The binder covers a surface of a bacterial DUF1499 domain-containing protein formed mainly by loops and the strands beside them. It is a 64-residue minibinder, and its starting design has no confidently predicted position on that surface.

Target sequence: MSSEQLGVKQGKLAPCPDKPNCVSSQSTSEKNGMEPISYNGTAEDALTKLKSILTNRDRTKVVEADTHYIRAEETSKLMKFVDDIEFYIDTAGEHIHFRSASRKGYSDFGVNKKRMEEIKEAFEK

Starting binder: QLSREELAENFRDFRRAFDRFLFEVREALEGGDYEGAARRIERFFRNLEFNSSFRELRRALRNQ

A model of the two together, with the target as the first chain:
Amino acid sequence: MSSEQLGVKQGKLAPCPDKPNCVSSQSTSEKNGMEPISYNGTAEDALTKLKSILTNRDRTKVVEADTHYIRAEETSKLMKFVDDIEFYIDTAGEHIHFRSASRKGYSDFGVNKKRMEEIKEAFEK
Amino acid sequence: QLSREELAENFRDFRRAFDRFLFEVREALEGGDYEGAARRIERFFRNLEFNSSFRELRRALRNQ
């Protein structure tokens, strides 16, 4: 999926394509679904914490941010695959929704899921 | 030298490249683009030999 189709529309991040190279907290499929990140406090504090986590990850660059949304790009070490990482802060539910997806290929062999597990773990510390 | 984590990352990255190749060849064949499929096969094996990323992976594995 190209970066032009990314972002938040009416509280929703872009859907995952029918490929095993995308995870989303808003997907109900077992292949692509993950639980969102819960947060306490203000959306501003959550956003600041997410930015810090993202900028501390290797090969990860925040490329877009506003008051309730962040997009970052992570580039793989050897073959330079680019994966898009998005977060949407839902203040009504006190959840951070996310989508992590590869731009090309079919399978990521668990890279996007592992990335989101690592970020979620870092956030909940 | 590469840590075990770095080796695993490099191997997953290589698997993604191989998987993309197989996926794209399959799509070309299903679309009837047999010449495009042949070119992708030829390009992939050329890239294994001459692409610096694949060469670096082979070197790193040999130096463990």

Every structure and binding outcome here comes from prediction, not measurement. Each variant carries substitutions in the binder and is built from, and compared with, the best design so far.

## Variant 1

Problem: True or false: p.Arg16Lys is predicted to cost the binder some binding.

Solution: True. This helix 1 substitution keeps the positive charge, but neither design docks reliably, so contacts cannot explain the loss. Arg16 stays.

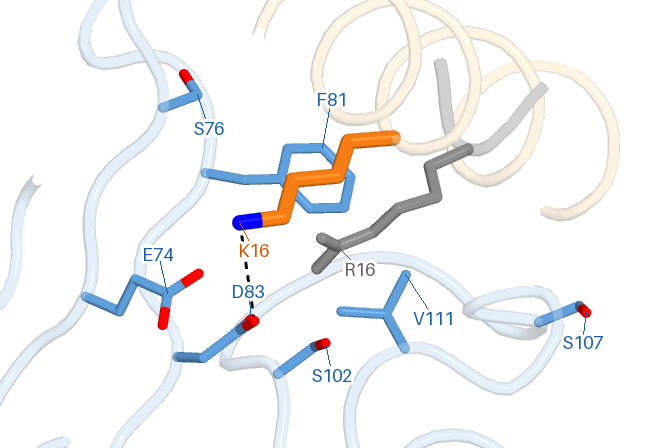
Binder p.Arg16Lys near target Phe81, Asp83 and Ser102, with the old side chain gray, the new one orange and target residues blue. These views use one predicted model apiece and draw its polar contacts as dashes; the text goes by what most predictions agree on, which may be fewer bonds.

## Variant 2

Problem: Could you say whether p.Phe23Pro is favourable for predicted binding?

Solution: No, it is unfavourable. Docking remains uncertain, though proline may disturb helix 1, since it cannot donate a backbone hydrogen bond. Phe23 stays.

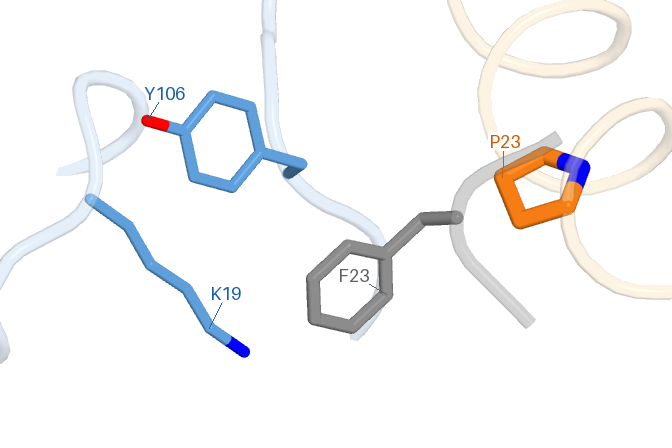
Binder p.Phe23Pro with target Lys19 and Tyr106.

## Variant 3

Problem: Would p.Leu57Met hurt the binder's modelled grip?

Solution: No, it should hold about steady. One hydrophobic side chain replaces another in helix 3, still without a dependable placement. Leu57 stays.

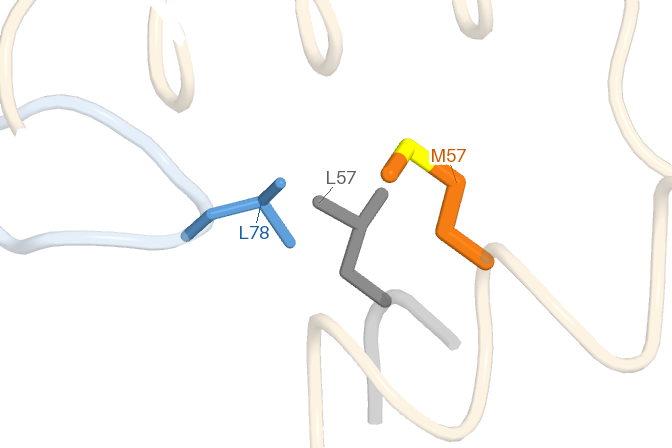
Binder p.Leu57Met with target Leu78.

## Variant 4

Problem: True or false: p.Asp13Val lowers predicted binding.

Solution: True. Valine removes a charge from helix 1 and suits helices poorly, but there is no reliable interface to reveal the cause. Asp13 stays.

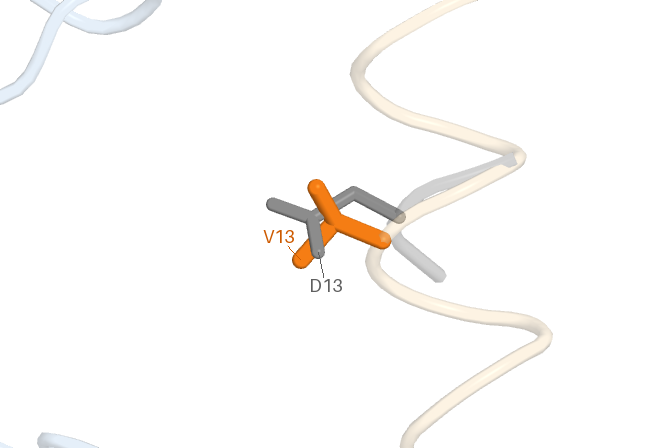
Binder p.Asp13Val, with the old binder laid onto the new pose.

## Variant 5

Problem: Is p.Arg15Lys a favourable change for predicted binding?

Solution: Yes. The binder now docks confidently, with Lys15 in helix 1 resting against target Phe109. Lysine's hydrocarbon stem can lie along an aromatic ring, though that hardly explains why the whole binder settles. Lys15 is carried forward.

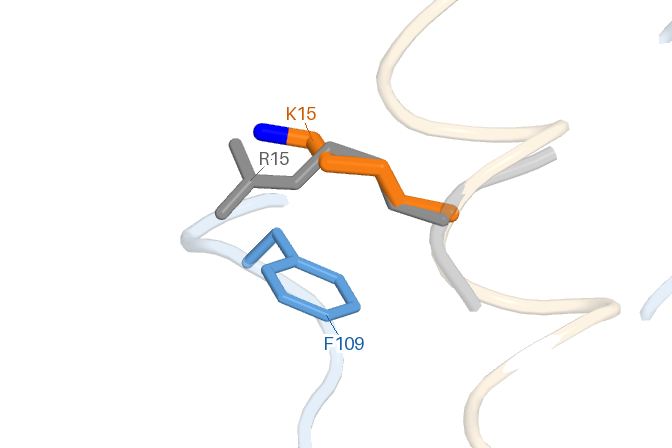
Binder p.Arg15Lys with target Phe109.

## Variant 6

Problem: Would p.Asn10Trp weaken the modelled grip?

Solution: Yes. Asn10 in helix 1 lies against Leu78 in a target loop, and with tryptophan the docking becomes uncertain. The large ring may not fit there. Asn10 stays.

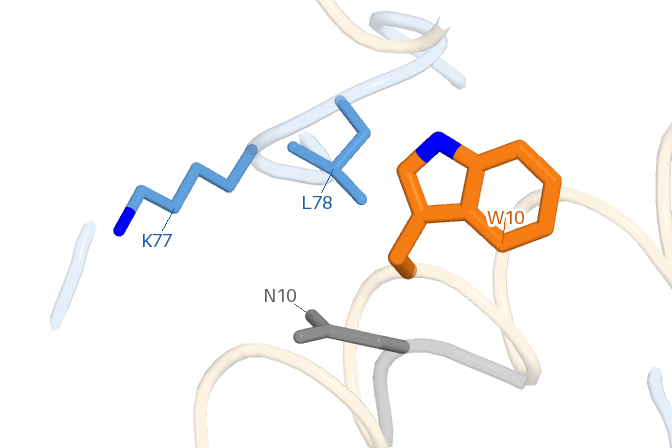
Binder p.Asn10Trp with target Lys77 and Leu78.

## Variant 7

Problem: True or false: p.Arg12Ile costs predicted binding.

Solution: False; it gains. Arg12 in helix 1 presses against target Phe109 and Val111, whereas isoleucine only grazes them and Asp108. A compact, uncharged residue may suit these hydrophobic neighbours, but the lighter contact does not itself explain the gain. Ile12 is carried forward.

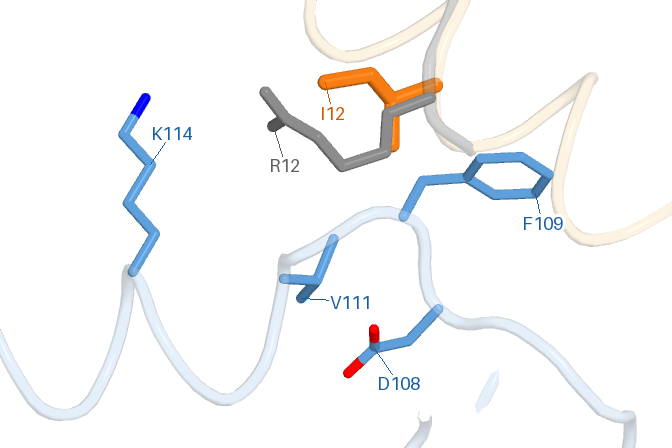
Binder p.Arg12Ile with target Asp108, Phe109 and Val111.

## Variant 8

Problem: Could you say whether p.Ala17Gln/p.Phe54Trp favours predicted binding?

Solution: No, it is strongly unfavourable. Ala17 in helix 1 sits against target Met79 and Phe81, and Phe54 in helix 3 against target Leu78 and Met79. Enlarging both leaves no dependable docking. Crowding around Met79 is plausible, but neither substitution can be singled out. Both are dropped.

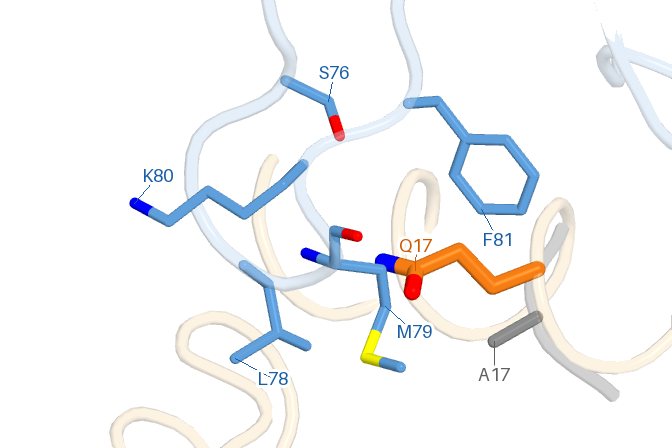
Binder p.Ala17Gln, laid onto the earlier pose, with target Met79 and Phe81.

## Variant 9

Problem: Would p.Asp13Ile hurt the modelled grip?

Solution: Yes, severely. Asp13 hydrogen-bonds to target Ser76 and to the backbone of Leu78 and Met79, while nestling against those two residues. Isoleucine's side chain cannot make such bonds, which probably explains why confident docking disappears. Asp13 stays.

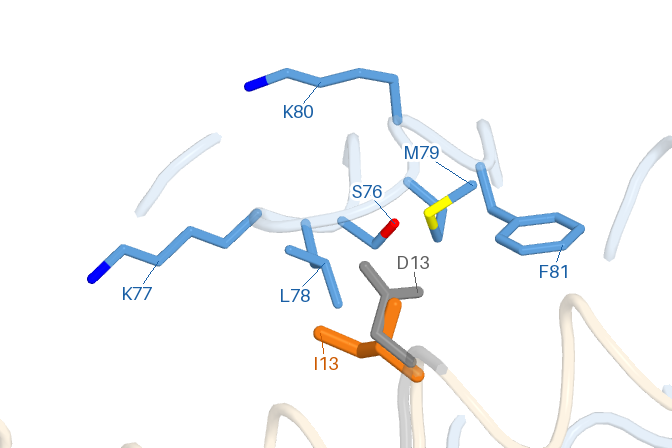
Binder p.Asp13Ile, laid onto the earlier pose, with target Ser76, Leu78 and Met79.

## Variant 10

Problem: True or false: p.Arg16His/p.Arg20Glu sacrifices predicted binding.

Solution: True, and the loss is large. Arg16 forms a salt bridge with target Asp83, hydrogen-bonds to Ser102 and lies against Phe81, Asp108, Phe109 and Val111. Arg20, a helical turn along, touches target Phe81, Gly105 and the like-charged Lys104. The variant no longer docks reliably. Shorter, mostly neutral histidine probably cannot replace Arg16, but the two effects are not separable. Both substitutions are dropped.

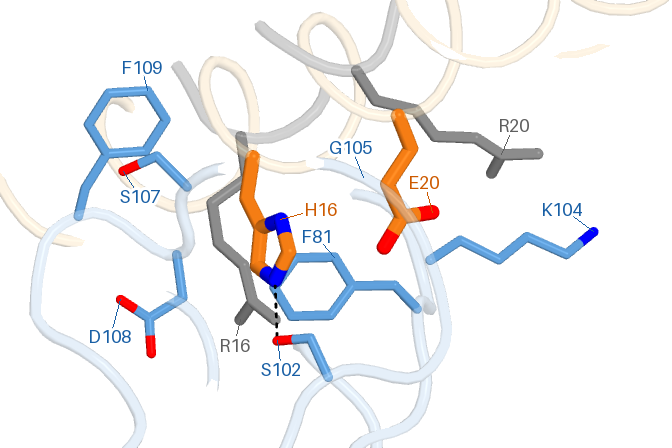
Binder p.Arg16His/p.Arg20Glu with target Phe81, Ser102, Lys104 and Phe109.

## Variant 11

Problem: Is p.Ile41Leu favourable for predicted binding?

Solution: It is neutral. Neither of these similar side chains in helix 2 makes lasting contact with the target. Ile41 stays.

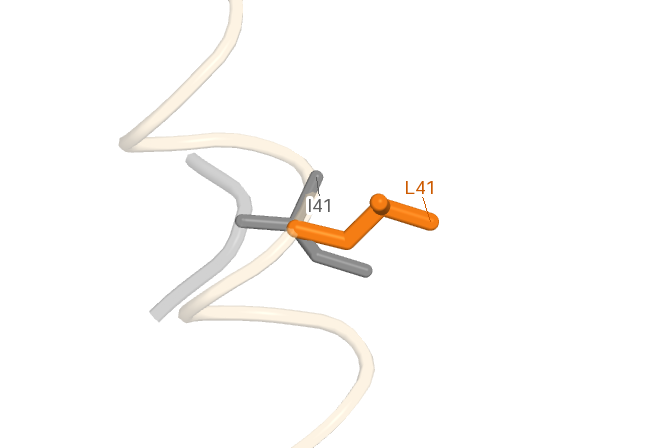
Binder p.Ile41Leu, with no target residue close enough to draw.

## Variant 12

Problem: Would p.Phe23Tyr/p.Ser53Ala loosen the modelled grip?

Solution: No, it improves it. Tyr23 keeps phenylalanine's contacts with target Lys19 and Tyr106 and adds Gly105, while binder Asp19 also comes against Tyr106. In helix 3, Ala53 still touches target Leu78 but gives up serine's hydrogen bond to its backbone. Broader loop coverage or alanine's preference for helices could be responsible. Both substitutions are carried forward, with neither credited alone.

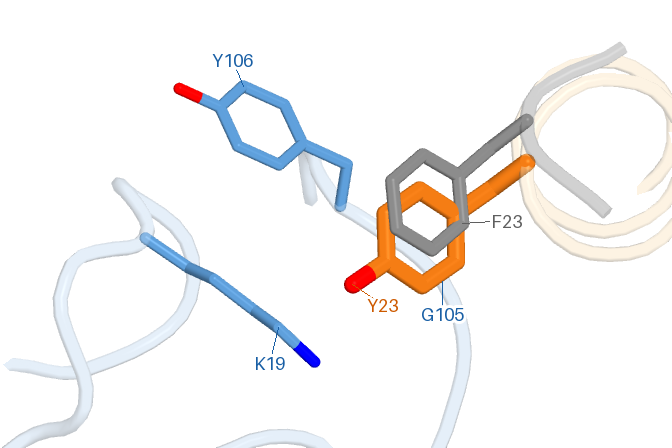
Binder p.Phe23Tyr with target Lys19, Gly105 and Tyr106.

## Variant 13

Problem: True or false: p.Ile12Val gives up some predicted binding.

Solution: False; it is about unchanged. Both residues only brush target Asp108, Phe109 and Val111, so isoleucine's extra carbon seems to matter little. Ile12 stays.

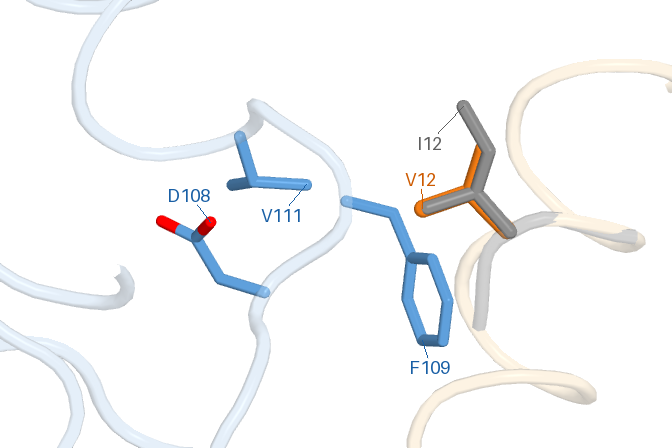
Binder p.Ile12Val with target Asp108, Phe109 and Val111.

## Variant 14

Problem: Could you say whether p.Tyr23Gln helps predicted binding?

Solution: No, it is unfavourable. Glutamine still touches target Gly105 and gains a hydrogen bond to its backbone, but loses Lys19 and Tyr106. Binder Asp19 also parts from target Ser107, and binder Leu57 from target Leu78. The ring's broad surface appears worth more than the new bond. Tyr23 stays.

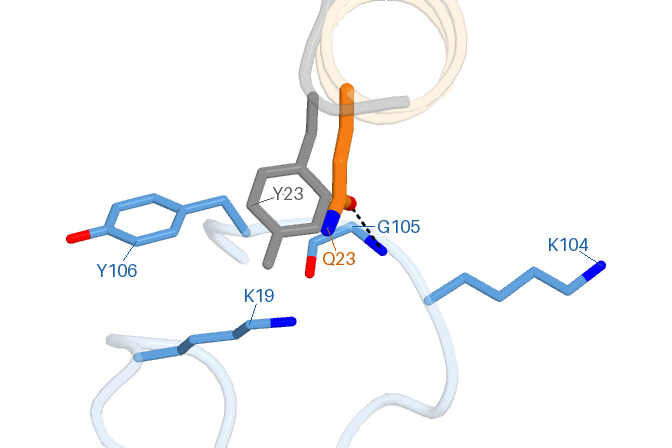
Binder p.Tyr23Gln with target Lys19, Gly105 and Tyr106.

## Variant 15

Problem: Would p.Asp13Leu weaken the modelled grip?

Solution: Yes, greatly. Leucine resembles aspartate in shape but cannot hydrogen-bond to target Ser76 or the Leu78 and Met79 backbone, and reliable docking is lost. Valine and isoleucine also fare worse here, suggesting that the polar group is what matters. Asp13 stays.

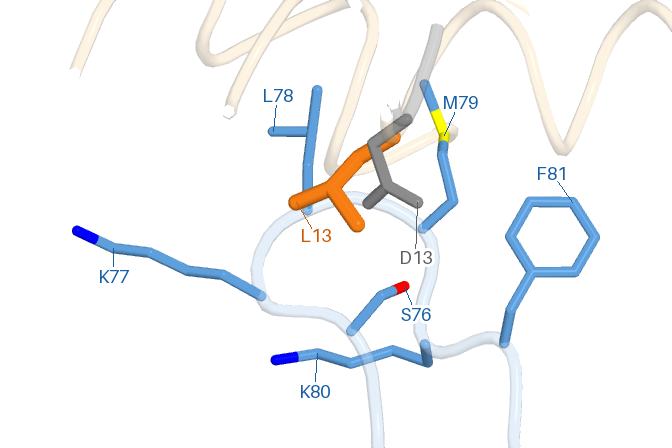
Binder p.Asp13Leu, laid onto the earlier pose, with target Ser76, Leu78 and Met79.

## Variant 16

Problem: True or false: p.Arg20Val costs predicted binding.

Solution: False; it gains. Valine keeps the contacts with target Phe81 and Lys104 without placing a positive charge beside that lysine, although binder Asp13 loses its packing against target Leu78. Relief of repulsion is a likely reason. Glutamate also removes the like charge, but its benefit, if any, may be masked in variant 10 by the loss of Arg16. Val20 is carried forward.

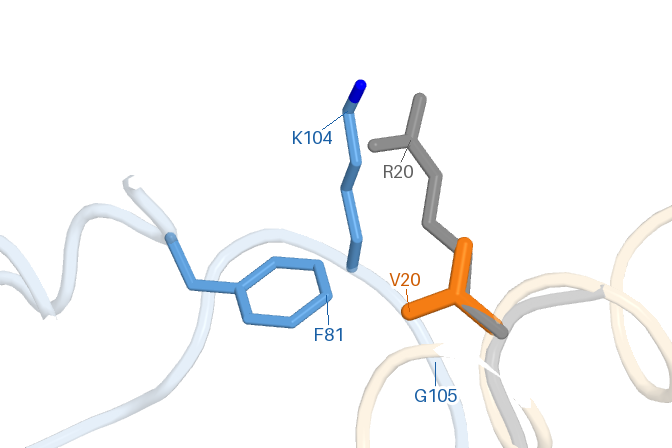
Binder p.Arg20Val with target Phe81, Lys104 and Gly105.

## Variant 17

Problem: Is p.Leu48Pro a favourable change for predicted binding?

Solution: Yes. Position 48 in helix 3 has no consistent target contact before or after, yet binder Ile12 now settles against target Phe109 and binder Asp13 regains its packing against target Leu78. Proline may shift the helices indirectly, though the contacts do not show how. Pro48 is carried forward.

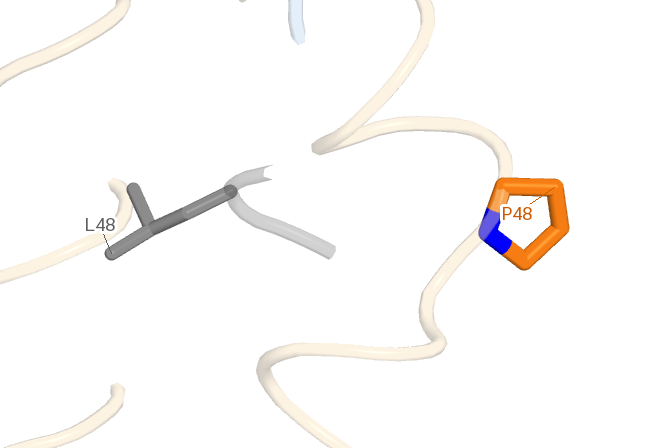
Binder p.Leu48Pro, with the old binder laid onto the new pose.

## Variant 18

Problem: Would p.Leu22Asp hurt the modelled grip?

Solution: No, it should hold about steady. Neither residue at this helix 1 position keeps contact with the target. Binder Asp13 gains a hydrogen bond to the backbone of target Lys77, without an evident benefit. Leu22 stays.

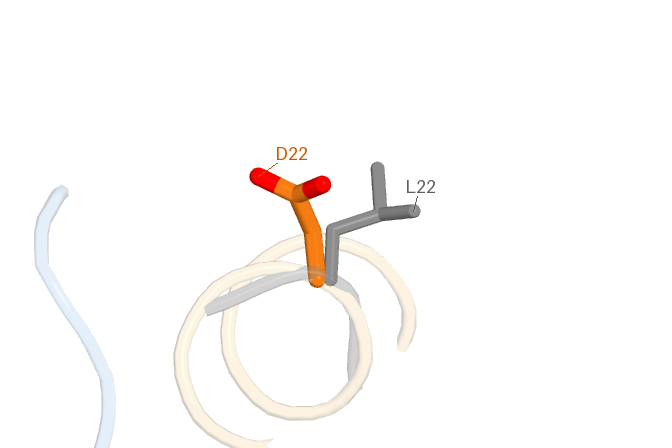
Binder p.Leu22Asp, with no target residue close enough to draw.

## What the target wants

The best design overall is variant 17, carrying p.Arg12Ile/p.Arg15Lys/p.Arg20Val/p.Phe23Tyr/p.Leu48Pro/p.Ser53Ala. Its interface is confidently modelled, and its predicted binding is far better than the start's.

Final binder: QLSREELAENFIDFKRAFDVFLYEVREALEGGDYEGAARRIERFFRNPEFNSAFRELRRALRNQ

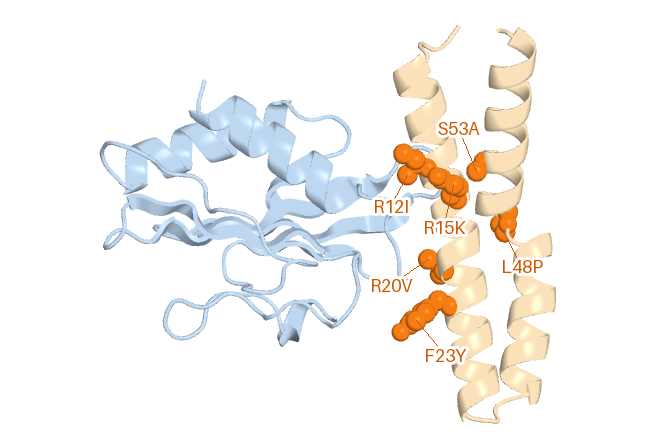
The whole final complex, with the target pale blue, the binder pale orange and side chains that differ from the start as orange spheres.

The predictions favour an interface carried by helix 1, with polar anchors at its centre. Binder Asp13 hydrogen-bonds to target Ser76 and the loop backbone beyond it, while binder Arg16 reaches target Asp83 and Ser102. Binder Glu9 adds a salt bridge to target Arg59, and binder Asp19 hydrogen-bonds to the backbone of target Tyr106 and Ser107, though neither position is varied here.

Around these anchors, the predictions favour lysine at 15 and a compact hydrophobic residue at 12 beside target Phe109, valine at 20 beside target Phe81 and Lys104, and an aromatic ring at 23 against target Lys19 and Tyr106. Binder Asn10 and Ala17, with Phe50, Ala53 and Glu56 from helix 3, cover target Leu78 and Met79. Pro48 appears to help from outside the interface.

The predictions argue against hydrophobic residues at 13, replacing Arg16, positive charge at 20, losing the ring at 23, and added bulk at 10 or at 17 and 54 together.